# Designing a nanobody against a DUF6894 family protein

Target, a DUF6894 family protein from Neorhizobium xiangyangii: MLKYHFHIRGENGELDRDERGVEFETLDEAHAEAVRTAIEMVLARPAHFHDDERVFEITDPDGLVLREVPFKDVFRLE

Starting nanobody, numbered sequentially rather than by an antibody scheme: QVQLQESGGGLVQAGGSLRLSCAASGIIRQYPYMAWYRQTPGKQRERIAIIYRIGYKDYVDSVKGRFTISRDDAKNTMYLQMNSLIPEDTAVYYCNLGESEKFSRDDFWGRGTQVTVSS

Backbone model:
């Protein structure tokens, strides 16, 4: 189990920091949970789903960005 | 199969505070979200607060700044701190636990707890 932080970068470039963090067994598991959460967050604001500029930044406890999940990319329309 | 039990409701004067608790009979850590809903007679049940496993919280505008949702995965409990209560907050409050499948939004519900805010 490793701790990951799930910061949200908004449309103004401002960062809503996740100071607490959450433990997962792997980065892939943490990433999958962030994608699932972003989908729910996009669906909660359906008028903005085409231009949602929010991005999850998944970091380690030292602040190293390990992965990003842009909200605009959580749906595949192919 | 998780059972949810709300507590902490009751009668409170306007301007007062209440803390609602939602105790789960099982482990809640793996569920993607928990939420609080409320319902007044003749209206649809409204989701007023949600907390995700990864810690993100969201609220409807009518409670933003007054209500705070939190979860304690070690105790399998979710909380709703309600401050600056107004008579319009009078409702039955329900806790809700999301399934691991993202398409099942109403999988587990508590039976509700009444909150009555008097003027």
């Amino acid at each position: 189990m490793l701790k990951y932080h799930f910061h949200i970068r908004g449309e103004n470039g401002e960062l809503d920091r996740d100071e607490r963090g959450v433990e997962f067994e792997t980065l892939d598991e943490a990433h999958a949970e962030a994608v699932r959460t972003a989908i729910e967050m996009v669906l909660a604001r359906p008028a903005h789903f085409h231009d949602d500029e929010r991005v999850f930044e998944i970091t380690d406890p030292d602040g190293l960005v390990l992965r990003e999940v842009p909200f605009k990319d959580v749906f595949r329309l192919e | 199969q998780v059972q949810l039990q709300e507590s902490g409701g009751g009668l409170v004067q306007a301007g007062g505070s209440l803390r609602l608790s939602c105790a789960a009979s099982g482990i809640i850590r793996q569920y993607p979200y928990m939420a609080w809903y409320r319902q007044t007679p003749g209206k649809q049940r409204e989701r007023i607060a949600i907390i995700y496993r990864i810690g993100y919280k969201d609220y409807v505008d009518s409670v933003k700044g007054r209500f705070t949702i939190s979860r304690d995965d070690a105790k399998n409990t979710m909380y709703l701190q309600m401050n600056s209560l107004i008579p319009e907050d009078t409702a039955v409050y329900y806790c809700n636990l999301g399934e691991s499948e993202k398409f099942s939004r109403d999988d587990f519900w508590g039976r509700g707890t009444q909150v009555t805010v008097s003027s």

Every structure and binding outcome here is a computed prediction, not a measurement.

## 1. Y56R

The nanobody's Tyr56, in CDR2, rests against the target's Ile8 and Met41. What is the verdict on Y56R: tighter, looser or the same?

Result: About the same, as predicted.

The pose shifts. Arg56 forms a salt bridge with the target's Asp16, hydrogen-bonds to the backbone of Phe6 and Asp16, and touches Phe6, Ile8 and Phe56. These gains may be offset by lost packing elsewhere and by the nanobody's Arg53 nearing the target's like-charged Arg36. The starting design remains the baseline.

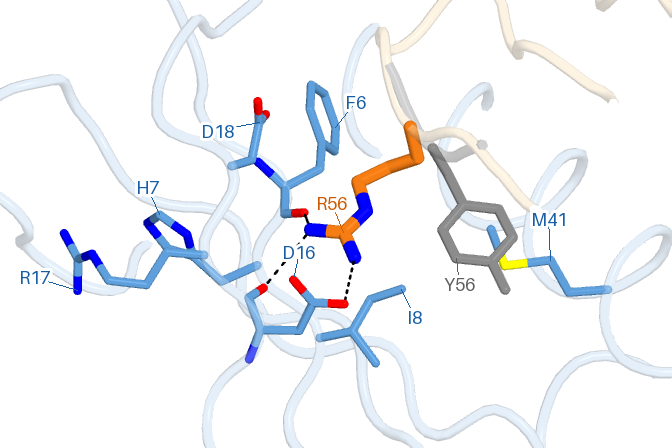
Y56R near the target's Phe6, Ile8, Asp16 and Met41, with the old side chain gray, the new one orange and target residues blue. Dashes in these pictures mark polar contacts in a single prediction; the description keeps to bonds found in a majority of the models.

## 2. Y52N

Tyr52, also in CDR2, lies on the target's helical residues Thr37, Glu40 and Met41. Does Y52N strengthen, weaken or preserve binding?

Result: It roughly preserves it, by this estimate.

Asn52 hydrogen-bonds to the target's Thr37, and in a shifted pose the nanobody's Tyr33 bonds to the target's Glu40. Polar contacts seem to compensate for the missing ring. The baseline is unchanged.

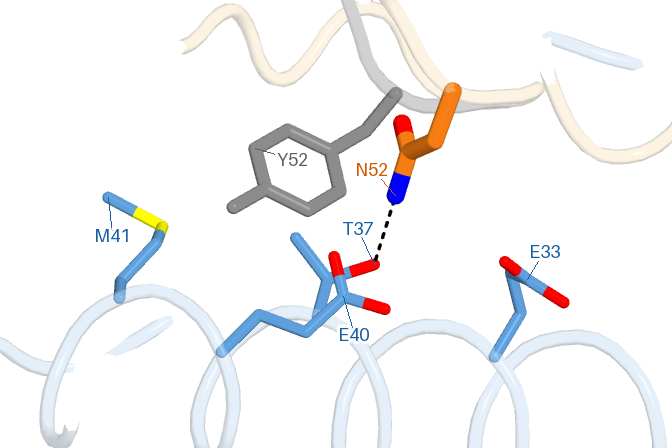
Y52N beside the target's Thr37, Glu40 and Met41.

## 3. Y52F

This substitution removes only the hydroxyl from the Tyr52 ring that covers the target's Thr37, Glu40 and Met41. Is Y52F bad news for binding?

Result: No, the prediction is neither good nor bad.

Phe52 still covers the target's Thr37 and Glu40, though it loses Met41. The hydroxyl apparently contributes little. The baseline keeps tyrosine.

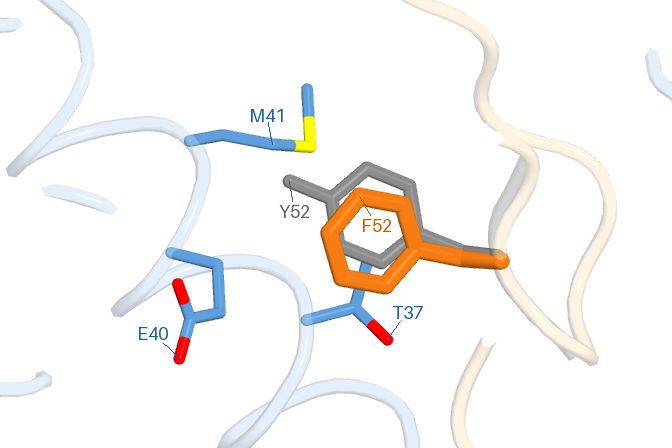
Y52F with the target's Thr37, Glu40 and Met41.

## 4. I54N

Ile54 in CDR2 sits between the target's strand residues Phe6, Phe24 and Phe56 and its helical Glu33 and Thr37. Does I54N weaken the interaction?

Result: Yes, the predicted interaction is far weaker.

The variant has no reliable docked position and is dropped. Asparagine's amide needs hydrogen-bond partners, so it is probably a poor replacement for isoleucine in a pocket lined with aromatic rings.

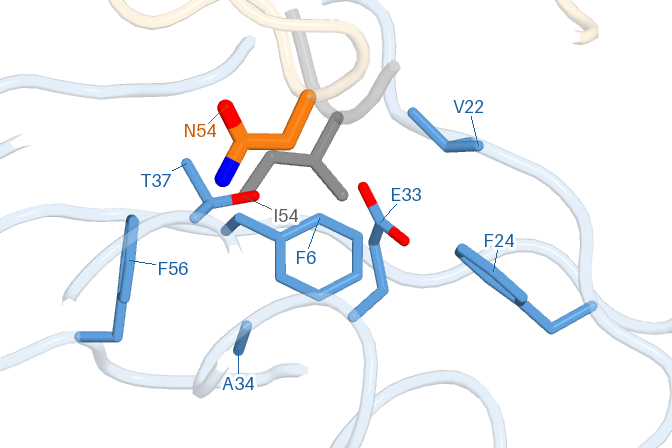
I54N among the target's Phe6, Phe24, Thr37 and Phe56.

## 5. R53N

CDR2's Arg53 leans on the target's Phe24 and Glu33 and forms a salt bridge with the latter. Does R53N make a better, worse or equivalent binder?

Result: A worse binder, in the model.

The complex is too uncertain to read contacts from. Asparagine is short and neutral, so it likely cannot replace arginine's pairing with the target's glutamate. Arg53 stays.

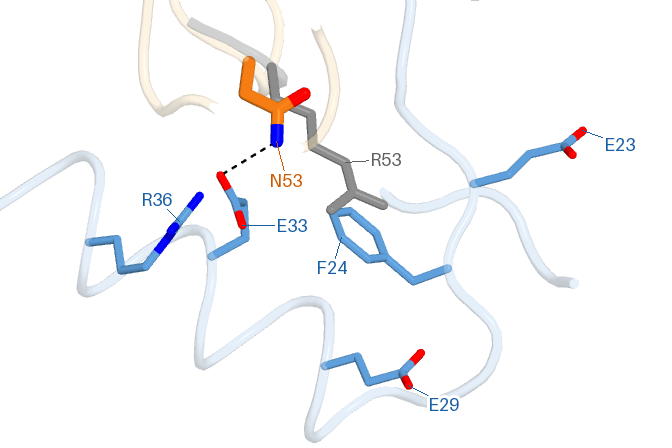
R53N near the target's Phe24, Glu29 and Glu33.

## 6. Y52K

Here a flexible, positive side chain replaces Tyr52 over the target's Thr37, Glu40 and Met41. Does Y52K compromise binding?

Result: No, predicted binding is essentially intact.

The pose adjusts, and Lys52 makes a salt bridge with the target's Glu40 while touching and hydrogen-bonding to Thr37. This looks like an even trade for the ring's packing, and the baseline stands.

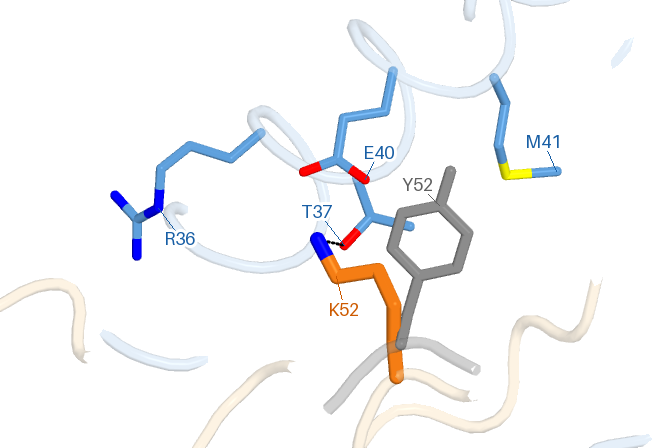
Y52K alongside the target's Thr37, Glu40 and Met41.

## 7. Y52I

Isoleucine offers a branched hydrocarbon where Tyr52 meets the target's Thr37, Glu40 and Met41. Is binding with Y52I tighter, looser or the same?

Result: Looser, according to the prediction.

No dependable binding arrangement emerges, so contacts cannot explain the loss. Unlike tyrosine, asparagine, phenylalanine and lysine, isoleucine branches right next to the backbone, which may crowd this spot or disturb CDR2. The variant is set aside.

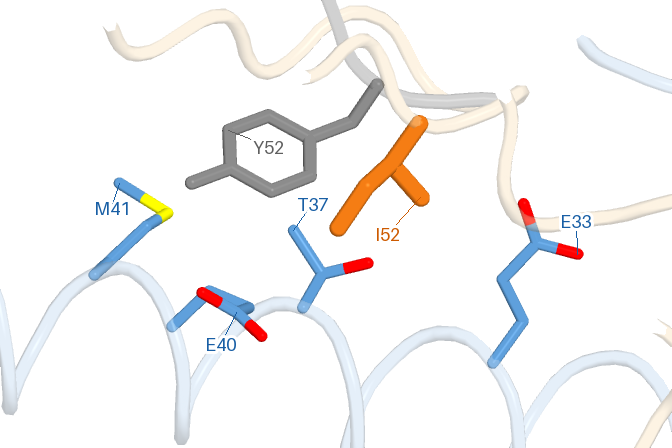
Y52I by the target's Glu33, Thr37, Glu40 and Met41.

## 8. I54F

The nanobody's Ile54 nestles against the target's Phe6, Phe24, Phe56, Glu33 and Thr37. Would I54F strengthen, weaken or preserve binding?

Result: It weakens it greatly, by this estimate.

The model cannot place this variant with confidence. Phenylalanine is hydrophobic, but its large, flat ring probably does not fit the space isoleucine fills. Ile54 stays.

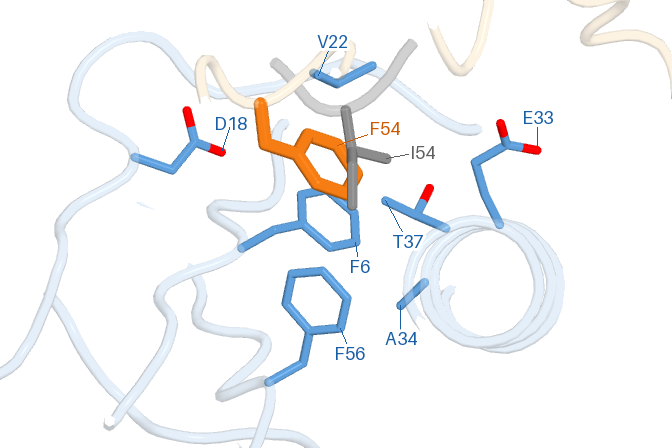
I54F among the target's Phe6, Val22, Thr37 and Phe56.

## 9. P32K

Pro32, in CDR1, touches the target's Arg36. Is P32K bad news for the nanobody?

Result: No, it is predicted to make little difference.

Lys32 gives up that packing and puts a positive charge near the target's arginine. Both groups may be exposed and mobile enough to soften the repulsion. The baseline keeps proline.

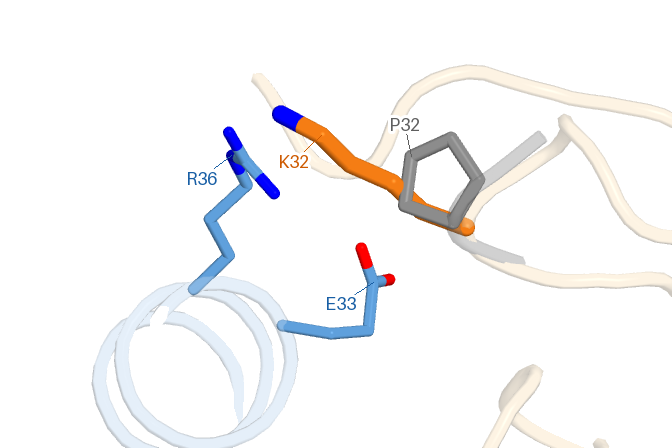
P32K near the target's Glu33 and Arg36.

## 10. R53K

The nanobody's Arg53 contacts the target's Phe24 and pairs with its Glu33. Does R53K weaken the interaction?

Result: No, the modelled interaction is essentially unaffected.

In a shifted pose, Lys53 loses the target's Phe24 but keeps both packing and a salt bridge with Glu33. Set beside the asparagine variant, this suggests that reach and positive charge are what matter. The baseline is still the starting design.

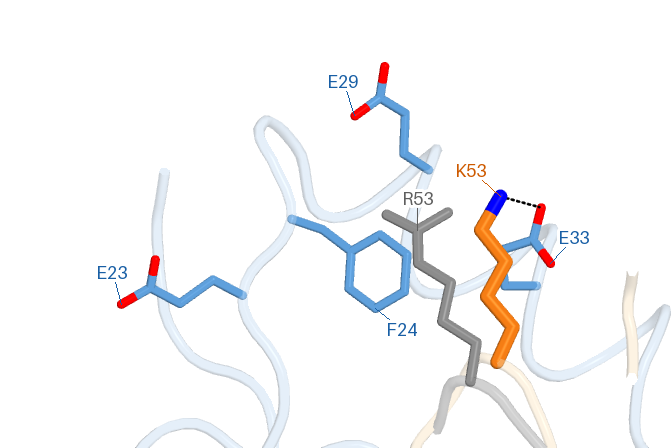
R53K with the target's Phe24, Glu29 and Glu33.

## 11. I54R

Arginine now replaces Ile54 amid the target's Phe6, Phe24, Phe56, Glu33 and Thr37. Is the I54R binder better, worse or equivalent?

Result: Far worse, as computed.

No convincing complex forms. The target's Glu33 is a possible charge partner, but pushing a long, charged group into a snug hydrophobic pocket likely costs much more than it returns. The substitution is dropped.

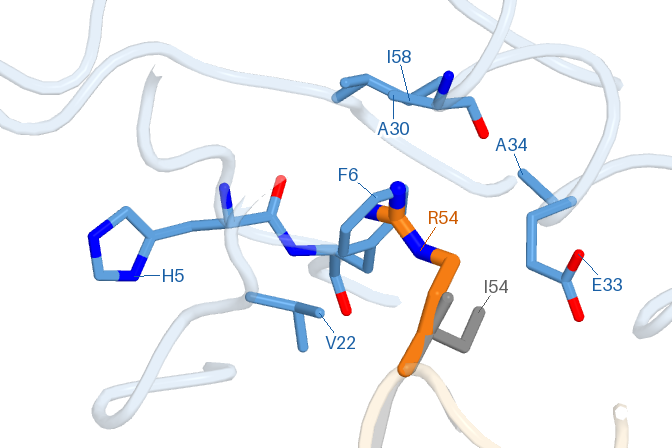
I54R laid onto the baseline's pose, near the target's Phe6, Val22, Glu33 and Ala34.

## 12. R53G

Glycine removes the Arg53 side chain that reaches the target's Phe24 and Glu33. Does R53G compromise binding?

Result: Yes, predicted binding is severely compromised.

The nanobody's placement becomes uncertain. Glycine offers neither charge nor side-chain packing and may also make CDR2 floppier, which could explain why it fares worse than asparagine. Arg53 is retained.

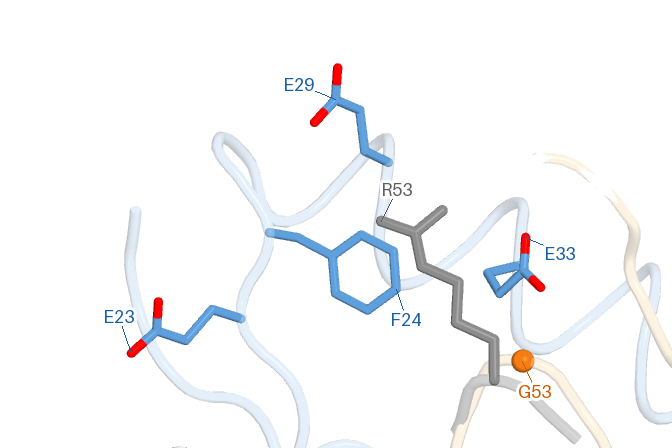
R53G beside the target's Phe24, Glu29 and Glu33.

## 13. K102V

Lys102, in CDR3, has no consistent contact with the target. What is the verdict on K102V: tighter, looser or the same?

Result: Tighter, in the prediction.

Val102 lies against the target's Glu40 and Leu43, and its backbone hydrogen-bonds to Glu40. The nanobody's Ser100 and the backbone of Glu101 bond to that same glutamate, while Ile54 loses touch with the target's Phe24. Replacing the long lysine with a more compact residue seems to let CDR3 settle onto the helix. K102V becomes the baseline.

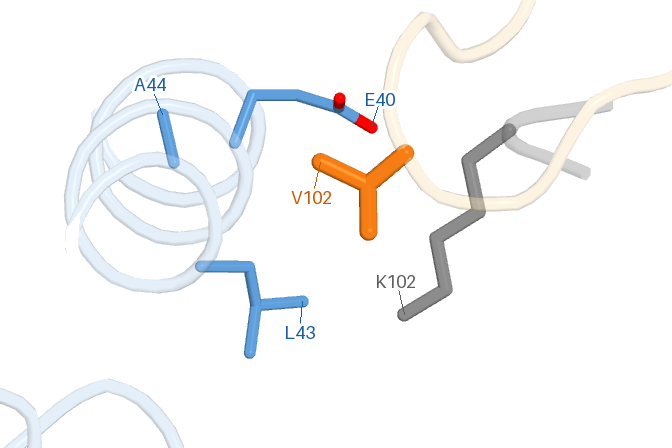
K102V at the target's Glu40, Leu43 and Ala44, with the earlier binder laid onto the new pose.

## 14. E101L

CDR3's Glu101 hydrogen-bonds through its backbone to the target's Glu40, with the two acidic side chains close together. Does E101L strengthen, weaken or preserve binding?

Result: It strengthens it, by this estimate.

Leu101 keeps the backbone bond and adds no packing against the target. The gain therefore probably comes from removing the repulsion between negative charges. The baseline now carries E101L and K102V.

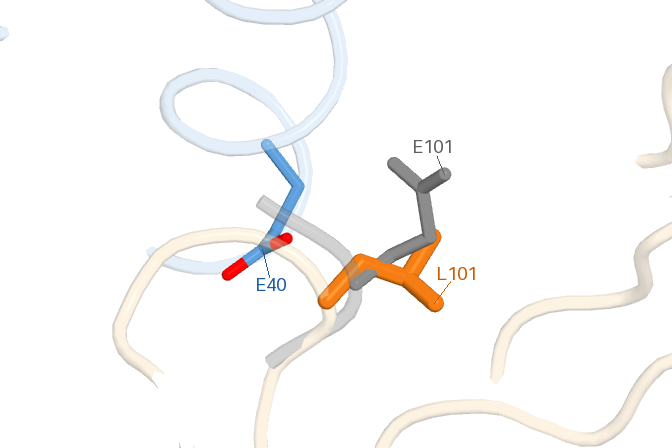
E101L next to the target's Glu40.

## 15. V102H

In this baseline, Val102 touches the target's Leu43 and bonds to Glu40 through its backbone. Is V102H bad news for binding?

Result: No, the prediction is good news.

His102 hydrogen-bonds to the target's Glu40 and presses against both Glu40 and Leu43, although the nanobody's Tyr52 loses contact with the target's Met41. Histidine's ring is both flat and polar, which plausibly suits a site where an acid adjoins a hydrophobic residue. His102 joins Leu101 in the baseline.

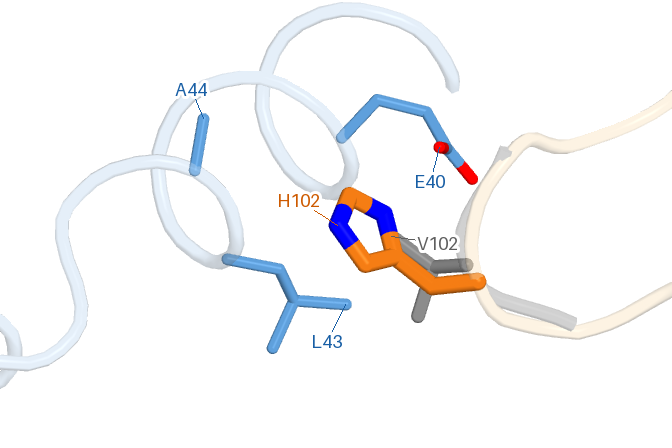
V102H with the target's Glu40, Leu43 and Ala44.

## 16. I54L

The nanobody's Ile54 now contacts the target's Phe6, Glu33, Thr37 and Phe56, and leucine is its isomer. Does I54L weaken the interaction?

Result: Yes, the computed interaction weakens sharply.

Leu54 picks up the target's Val22 and Phe24 but loses Phe56. The nanobody's Arg53 gives up a salt bridge that the baseline makes with the target's Glu29, and gains a backbone hydrogen bond with Arg20. These exchanges do not readily explain so large a drop, but the results at position 54 together suggest that the pocket needs isoleucine's particular shape. The baseline holds.

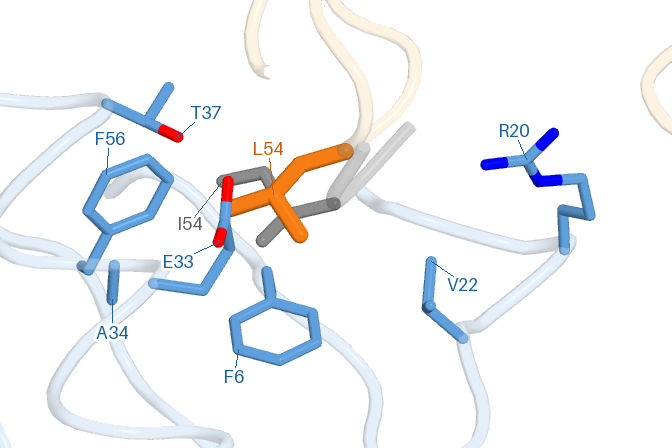
I54L among the target's Phe6, Val22, Glu33, Thr37 and Phe56.

## 17. H102L

CDR3's His102 lies on the target's Glu40 and Leu43 and hydrogen-bonds to the glutamate. Does H102L give a better, worse or equivalent binder?

Result: A far worse binder, by prediction.

Leu102 touches the same residues but lacks the hydrogen bond. Elsewhere, the nanobody's Arg53 and Glu99 lose their salt bridges to the target's Glu29 and Arg36, respectively, and its Phe103 leaves the target's Ile39. Valine and histidine both bond to Glu40, so packing without that bond may seat CDR3 poorly. His102 stays.

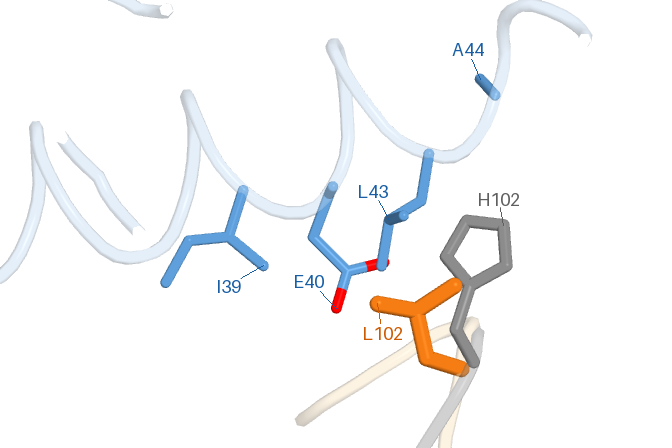
H102L near the target's Ile39, Glu40 and Leu43.

## The best design and what the target wants

The best design is variant 15, which differs from the start by E101L and K102H and is predicted to bind far better, with a confidently modelled interface.

Final sequence: QVQLQESGGGLVQAGGSLRLSCAASGIIRQYPYMAWYRQTPGKQRERIAIIYRIGYKDYVDSVKGRFTISRDDAKNTMYLQMNSLIPEDTAVYYCNLGESLHFSRDDFWGRGTQVTVSS

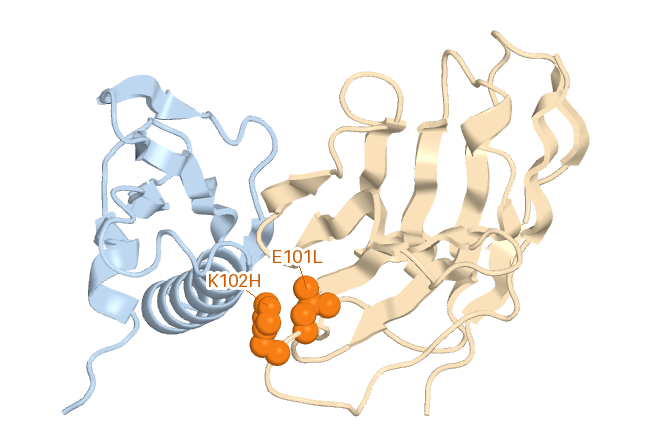
The final complex, with the target pale blue, the nanobody pale orange and the side chains at 101 and 102 as orange spheres.

The predictions favor a CDR2 anchored by Ile54 against the target's Phe6, Phe56, Glu33 and Thr37. Every replacement tried there, even leucine, fares far worse. They also favor a long, positive side chain at the nanobody's position 53, arginine or lysine, to pair with the target's Glu33. The nanobody's positions 32, 52 and 56 are more forgiving, though isoleucine at 52 is disfavored.

The predicted gains come from CDR3 meeting the helix around the target's Glu40. That glutamate takes hydrogen bonds from the nanobody's Ser100, Leu101 backbone and His102. Alongside, the nanobody's Glu99 pairs with the target's Arg36, and Phe103 covers the target's Ile39 and Leu43, though neither nanobody residue is varied here. The models favor an uncharged residue at 101 and a histidine at 102 that can both pack and hydrogen-bond. They disfavor an acid at 101, lysine or leucine at 102, a short neutral residue at 53, and any of the tested changes in shape or polarity at 54.